# Shaping a minibinder for a hydrogenase expression/formation protein

The target is a hydrogenase expression/formation protein from Aquaspirillaceae.

Target sequence: MELPRVTAPLSAALTPLLARLTARGWPLLRLAELDGFSRQHGAIVAFCSDDPTRLPEVADAAVILPELLKDGGFALTPCLLHPADNAALQAQYGVMKYPAFLFLRDGGYLGTLAGLRGWGEYQQDIQAVLARPVSRPPAIGIKVASPTSPGACA

Starting minibinder: SEKERIKRRFLYHFRGPTEYVVKRLKEGGFSEKETKEAEEALELLEERFKAYGAEEEFEELRR

Structure prediction before any mutation:
Amino acid sequence: MELPRVTAPLSAALTPLLARLTARGWPLLRLAELDGFSRQHGAIVAFCSDDPTRLPEVADAAVILPELLKDGGFALTPCLLHPADNAALQAQYGVMKYPAFLFLRDGGYLGTLAGLRGWGEYQQDIQAVLARPVSRPPAIGIKVASPTSPGACA
Amino acid sequence: SEKERIKRRFLYHFRGPTEYVVKRLKEGGFSEKETKEAEEALELLEERFKAYGAEEEFEELRR
Repeated sequence: MELPRVTAPLSAALTPLLARLTARGWPLLRLAELDGFSRQHGAIVAFCSDDPTRLPEVADAAVILPELLKDGGFALTPCLLHPADNAALQAQYGVMKYPAFLFLRDGGYLGTLAGLRGWGEYQQDIQAVLARPVSRPPAIGIKVASPTSPGACA
Repeated sequence: SEKERIKRRFLYHFRGPTEYVVKRLKEGGFSEKETKEAEEALELLEERFKAYGAEEEFEELRR
């Protein structure tokens, strides 16, 4: 008996958003490929997405991410994560709110910026994430507050 | 209204990136590839502004 290999297709609304980014040379990765990609490229940012019909801000983030990286001059290699892995992404990195930008360095976790924020806040927040030491990902990963807010005390 | 709140939140997030792209196109001095990418970005930003009913605000920023 032949076992089918099934990968969930991208939603119709998400396909063109990610296709635009892959056309720029940004690979669409499965989560299992992310560690190797980070070890090969150093500091990376992964675009974590879902269906923009339900989550319109995903489309907004997809439009601005290339410009954000250009404006900041960050030493980051971008990639995209396939949303079929979103359950595993939550389990492994605690990503629970989309769109999100997940940052790794050499296979180590740096941080996650979930949700949209202002242009200046992005520059500050990315600089702060890139200054962090690598760490273990959060077990639950509830990062709904802006990094410009103080983190939870105690 | 709810629609106006959503539009205001969008504008809070998207005035900056739109100003950045417009400034790049006006200043010039970039490669042909970078210029084409900025033109594409501006077209996509226009579509996002339209989706939020913010066409007038986009045209003000483009000027």

Nothing here has been tested in a lab: every structure and every effect on binding is a model's prediction.

## The second helix and the charges nearby

In the starting design, our first reference, L44 on the binder's second helix rests against the target's R20 and V63. Does L44Q gain or lose affinity? It is predicted to gain, and becomes the reference. Glutamine keeps the V63 contact and leaves R20. A polar side chain may be comfortable near that arginine, but the contacts alone don't explain the gain.

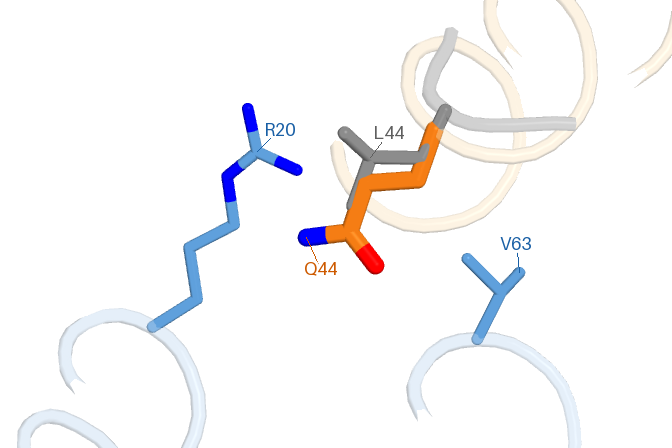
L44Q beside the target's R20 and V63, with the old side chain gray, the new one orange and target residues blue. Dashes in these pictures mark polar contacts in a single prediction; the text goes by what most predictions agree on, which may be fewer bonds.

The binder's R9, on the first helix, forms a salt bridge with the target's E57, while its E47 pairs with the target's R20. Is R9P/E47K a tighter or a looser binder? Far looser, the model says, and it docks differently. P9 has no steady partner, and K47 now meets the target's E57 and L116, close to the like-charged K97. Either the helix-disrupting proline or the charge reversal could be responsible.

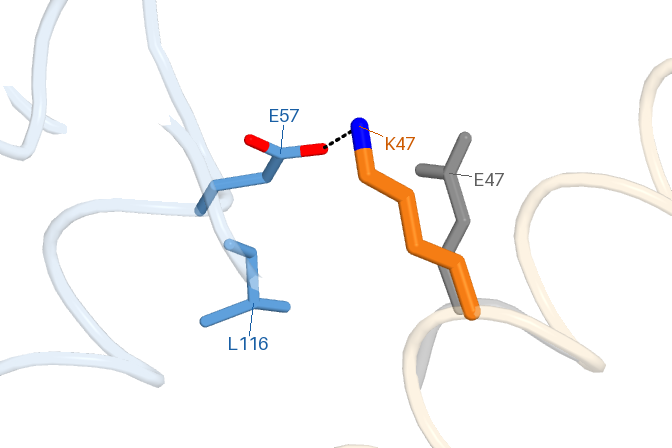
E47K with the target's E57 and L116, the old binder overlaid on the new pose.

## The first helix and its neighbors

The binder's Y20 lies against the target's E67, D71 and W119 and hydrogen-bonds to the D71 backbone. A turn along, R24 pairs with E67, near the target's K70. What does Y20F/R24V do to affinity? It lowers predicted affinity sharply, leaving no reliable docking. The pair removes both a hydroxyl and a positive charge facing acidic residues, and either loss might matter.

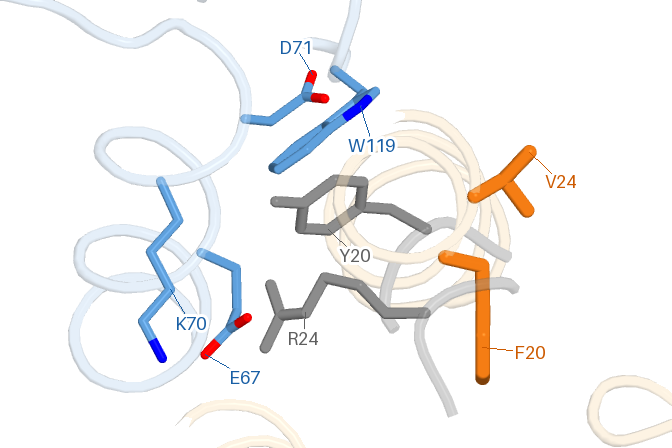
Y20F/R24V placed on the reference pose, with the target's E67, K70, D71 and W119.

The binder's H13 touches the target's loop at L116 and R117, and its second-helix E37 bridges to the target's R24 and K70. Does H13N/E37D compromise binding? No, it strengthens modelled binding, and both changes join the reference. N13 touches R117 and hydrogen-bonds to the G118 backbone, while D37 keeps the salt bridges despite sitting near the target's E67. The binder's Y12 gains packing against the target's E121, and its A41 eases away from E67. A better fit to the loop is plausible, though neither change can claim the credit alone.

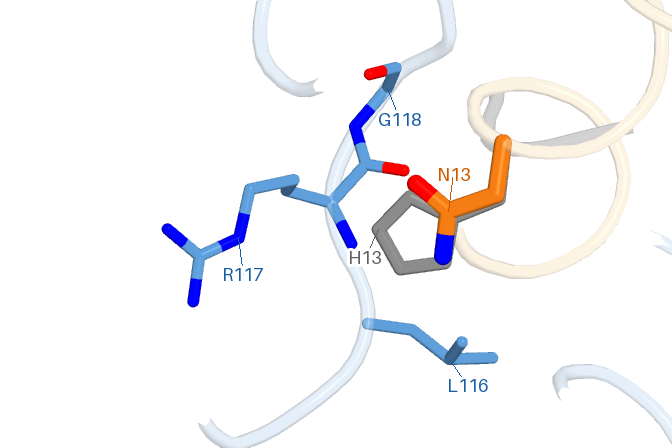
H13N beside the target's L116, R117 and G118.

## Opposite V63 and D60

The binder's Q44 rests on the target's V63. Does the reversion Q44L gain or lose affinity? Neither: computed affinity is about the same, so glutamine stays. Leucine recovers its contact with the target's R20 to no evident benefit. Glutamine's earlier advantage apparently depends on the rest of the binder.

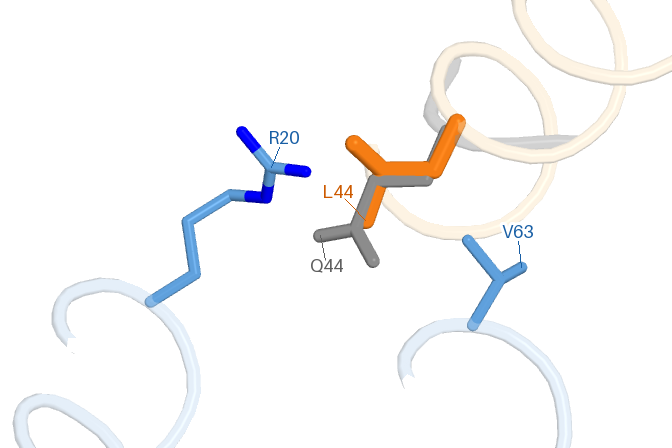
Q44L with the target's R20 and V63.

A turn further on, the binder's R48 lies across the target's A59 and V63 and forms a salt bridge with D60. Can you tell whether R48Q loses or gains affinity? It is predicted to lose heavily, with no convincing pose. Glutamine is shorter and neutral, so arginine's reach, its charge or both probably anchor this helix.

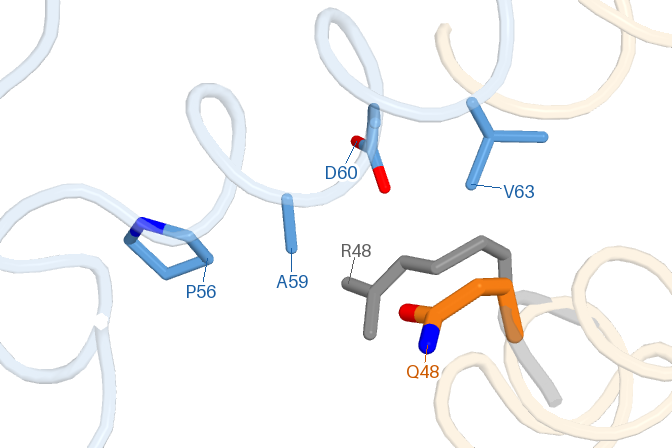
R48Q placed on the reference pose, with the target's P56, A59, D60 and V63.

## Around W119 and its loop

On the first helix, the binder's G16 only grazes the target's W119. Is G16E tighter or looser? Looser, by prediction. Glutamate does reach W119, and the binder's N13 and F14 pick up contacts with the target's G118 and L116. But the binder's Y12 loses its hold on G118 and E121, hydrogen bond included. The added side chain seems to shift the helix against the loop at Y12's expense.

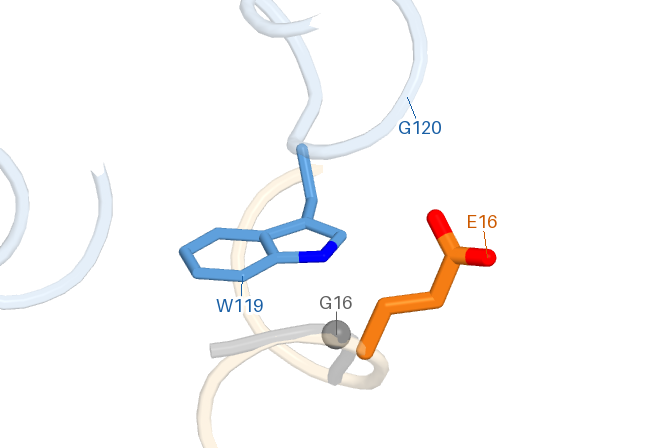
G16E next to the target's W119 and G120.

The binder's Y20 contacts the target's E67, K70, D71 and W119 and hydrogen-bonds to the D71 backbone. What does Y20F do on its own? Nothing meaningful: expected affinity holds steady, and the reference keeps tyrosine. Phenylalanine retains the packing without the hydrogen bond, so the ring appears to do the work. That makes R24V the likelier culprit in the earlier pair, although the background has since changed.

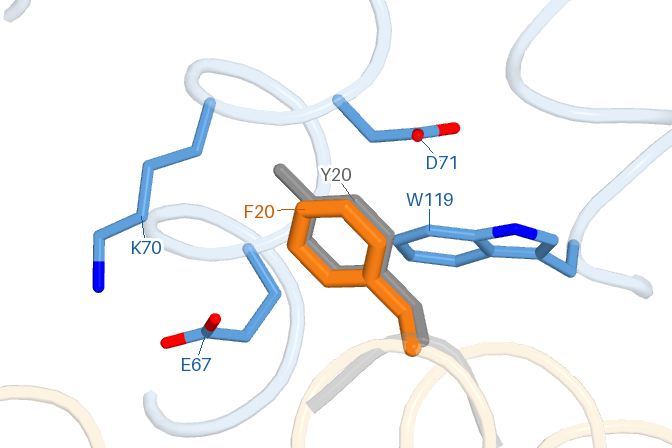
Y20F among the target's E67, K70, D71 and W119.

The binder's N13 meets the target's R117 and G118 backbone, G16 skims its W119, and D37 pairs with its R24 and K70. Does N13E/G16L/D37E compromise binding? Yes, severely, according to the model, which cannot place the binder with confidence. Glutamate at 37 was workable in earlier designs, so suspicion falls on the new charge at 13 and the bulk at 16.

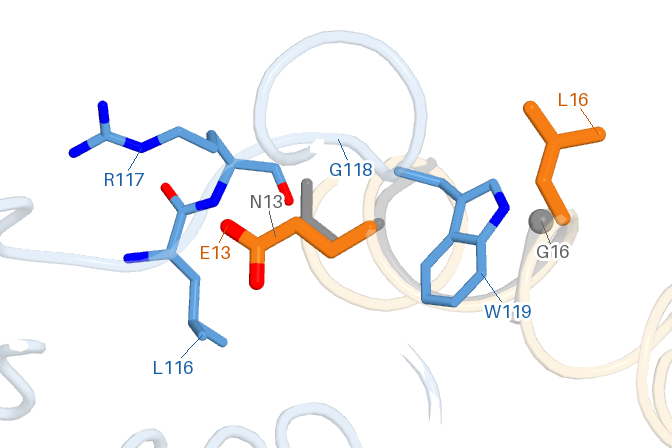
N13E and G16L placed on the reference pose, with the target's L116, R117, G118 and W119.

The binder's Y12 touches the target's G118 and hydrogen-bonds to E121, P17 nestles against its I64 and W119, and A41 brushes its E67. Does Y12H/P17S/A41S gain or lose affinity? The prediction is a large loss. H12 hardly reaches E121, while S17 keeps proline's partners and S41 adds a hydrogen bond to E67. The binder's N13 and F14 also gain loop contacts, including a backbone hydrogen bond from N13 to W119. These additions may not make up for losing tyrosine's reach or proline's nonpolar ring.

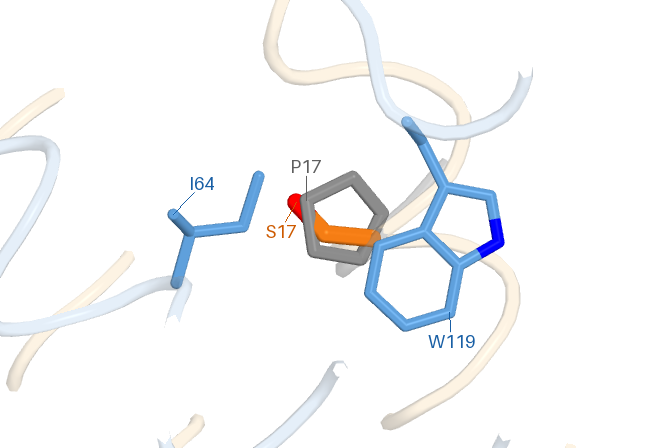
P17S against the target's I64 and W119.

The binder's N13 sits against the target's R117 and hydrogen-bonds to the G118 backbone. Would you expect N13L to lose or gain affinity? It loses a great deal in the model, and no dependable pose remains. Leucine is close to asparagine in size but cannot hydrogen-bond through its side chain. Since histidine also docks here, the loop seems to prefer a polar partner.

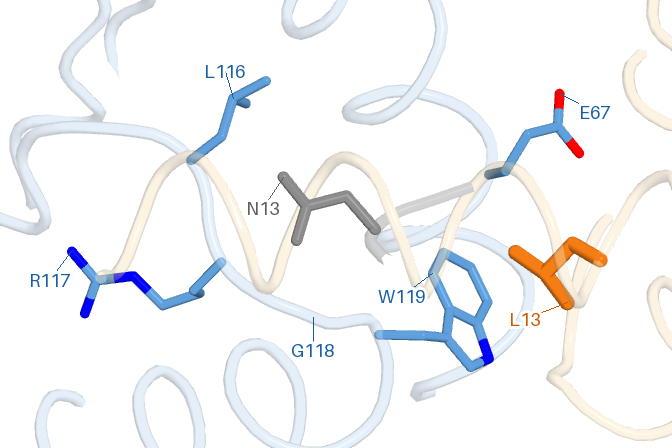
N13L placed on the reference pose, with the target's E67 and residues L116 to W119.

## Along the target helix from D60 to D71

The binder's F14 covers the target's D60 and I64, and the binder's R24 pairs with E67 near K70. Is F14I/R24H tighter or looser? It is computed to be much looser, without a trustworthy docking. Branched isoleucine may fit poorly where the ring lay, and short, mostly neutral histidine is unlikely to keep the salt bridge. Their effects can't be separated.

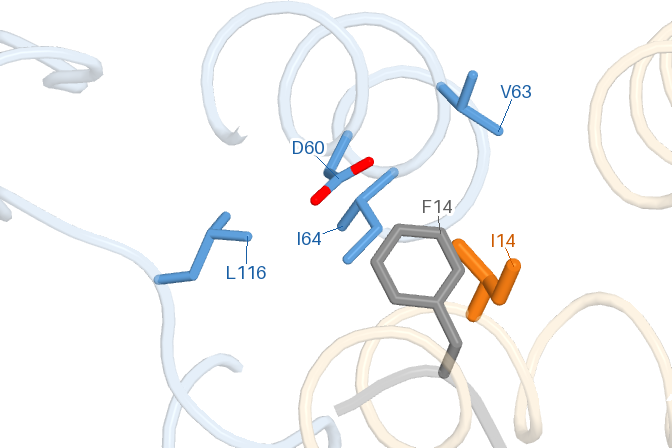
F14I placed on the reference pose, with the target's D60, V63, I64 and L116.

The binder's V21 packs against the target's E67. What does V21R do to affinity? It lowers it steeply, the model predicts. Arginine forms salt bridges with E67 and D71, but it also approaches the target's positive K70, and the binder's Y20 and R24 both lose E67. The long side chain appears to displace its neighbors from contacts worth more than its own.

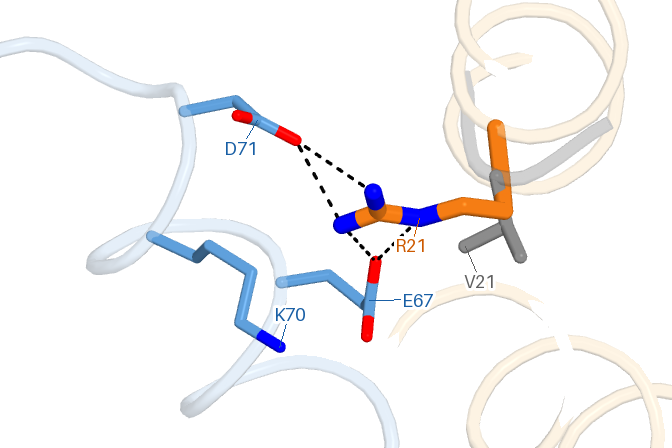
V21R with the target's E67, K70 and D71.

The binder's R8 has no lasting target contact, F14 lies on the target's D60 and I64, and second-helix L45 meets its V63. Does R8Q/F14M/L45M compromise binding? No, predicted binding improves, and all three changes enter the reference. Q8 stays clear of the target, and the methionines keep their predecessors' partners. The binder's N13 gains the target's L116 and gives up its G118 hydrogen bond, so that particular bond looks dispensable. Flexible methionines may settle more snugly, but no single change is shown to be the cause.

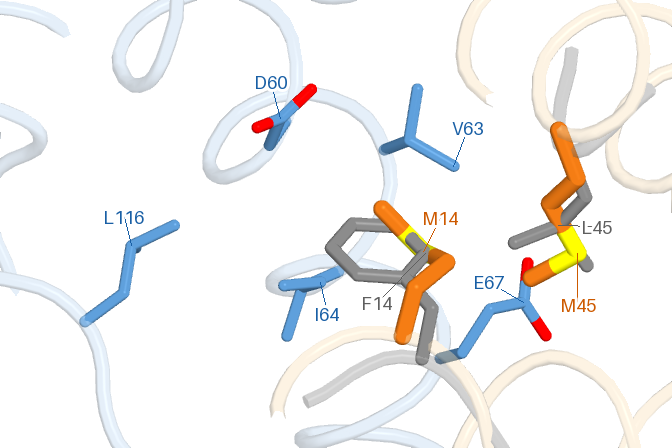
F14M and L45M with the target's D60, V63, I64, E67 and L116.

In this reference, the binder's G16 grazes the target's W119, Q44 touches its R20, and M45 rests on its V63. Does G16E/Q44E/M45F gain or lose affinity? It loses predicted affinity. E16 reaches W119, E44 moves to V63, and F45 spans V63 and E67. Meanwhile, the binder's Y12 loses the target's G118, its Y20 loses K70, and its R48 loses a hydrogen bond to the P56 backbone. G16E was costly alone and may explain this result too.

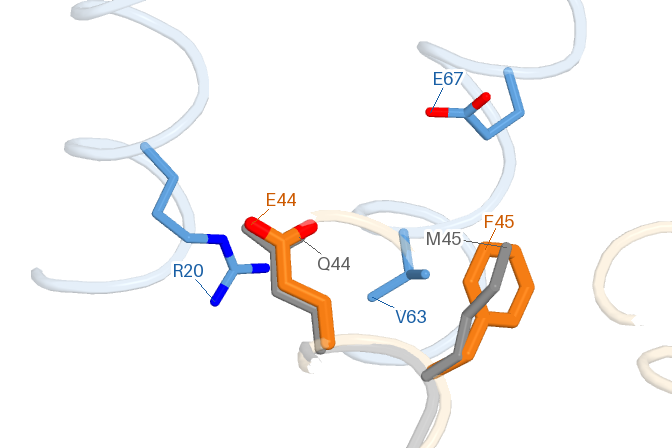
Q44E and M45F near the target's R20, V63 and E67.

The binder's M14 packs against the target's D60 and I64, while A41 lightly touches its V63 and E67. Which way does M14Q/A41M move affinity? Far down, in the model, with no credible pose. Polar glutamine may be a poor cover for I64, methionine may overfill the space at 41, or both.

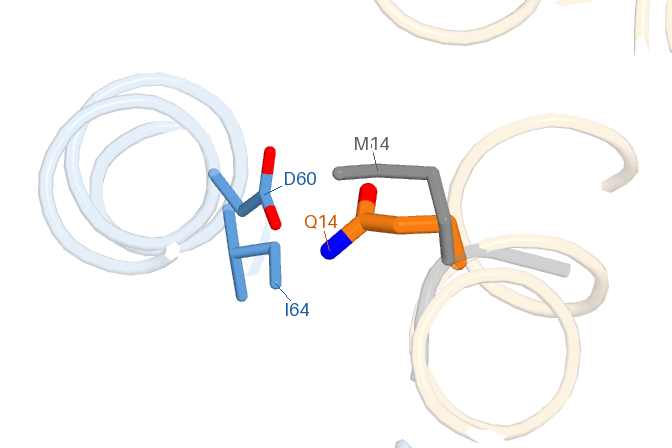
M14Q placed on the reference pose, with the target's D60 and I64.

## The two flanks of the interface

The binder's P17 touches the target's W119. Its R48 contacts the target's P56 backbone, A59 and D60, and its Y52 hydrogen-bonds to D60. Is P17A/R48K/Y52F tighter or looser? Much looser, by computation. A17 still meets W119, and K48 keeps the D60 salt bridge but not the P56 hydrogen bond. F52 has no steady partner. The binder's R9 gains packing on the target's E57, while Y12 and N13 lose packing on E121 and R117. Thinner hydrogen bonding around D60 is a plausible cause, though P17A may contribute.

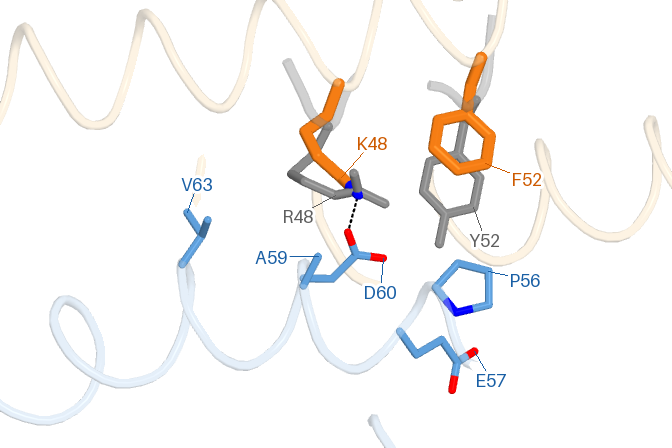
R48K and Y52F with the target's P56, E57, A59, D60 and V63.

The binder's Y20 still lies among the target's E67, K70, D71 and W119, hydrogen-bonded to the D71 backbone. What does Y20F do in the methionine-bearing reference? Predicted affinity barely moves, and tyrosine stays. Again the packing survives without the hydrogen bond, suggesting that the hydroxyl is optional.

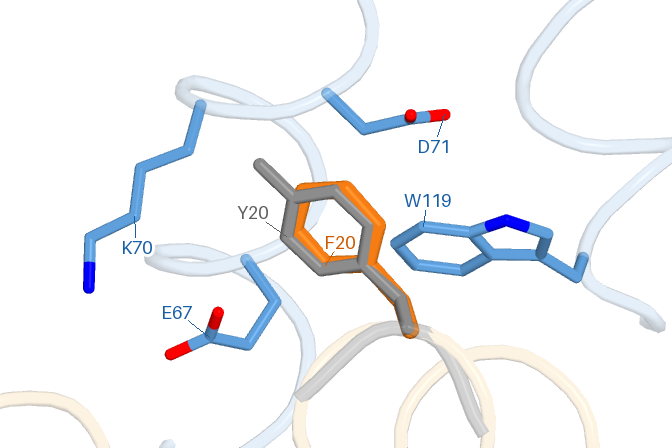
Y20F with the target's E67, K70, D71 and W119.

## The resulting design

The best candidate carries R8Q/H13N/F14M/E37D/L44Q/L45M. It is predicted to bind far better than the start, with a confidently modelled interface.

Final sequence: SEKERIKQRFLYNMRGPTEYVVKRLKEGGFSEKETKDAEEALEQMEERFKAYGAEEEFEELRR

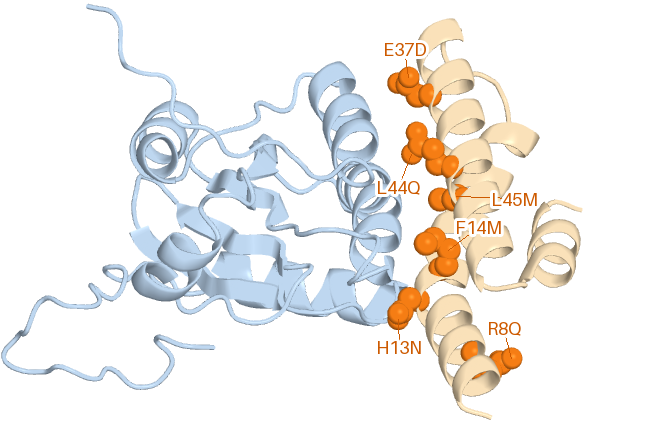
The final complex, with the target pale blue, the binder pale orange and side chains that differ from the start as orange spheres.

## What this target wants

The predictions favor a binder that meets the target's acidic residues from both helices. Binder R48 at the target's D60 has the clearest support, with Y52 hydrogen-bonding alongside it. Binder R9 at the target's E57 and R24 at its E67 also look worth keeping, though they were only replaced together with other residues.

At the target's loop, the model prefers a polar residue such as asparagine at binder position 13 and an aromatic ring at 20, either tyrosine or phenylalanine. Grouped changes also hint at keeping the binder's Y12 against E121 and P17 against W119. Over the target's I64 and V63, nonpolar side chains suit binder positions 14 and 45, with methionines in the best design. Position 44 accepts glutamine or leucine.

The predictions argue against leucine at binder position 13, glutamine at 48, and long charged side chains in place of G16 or V21, and more tentatively against bulk at 41. On this surface, a new contact can cost a neighbor a more valuable one.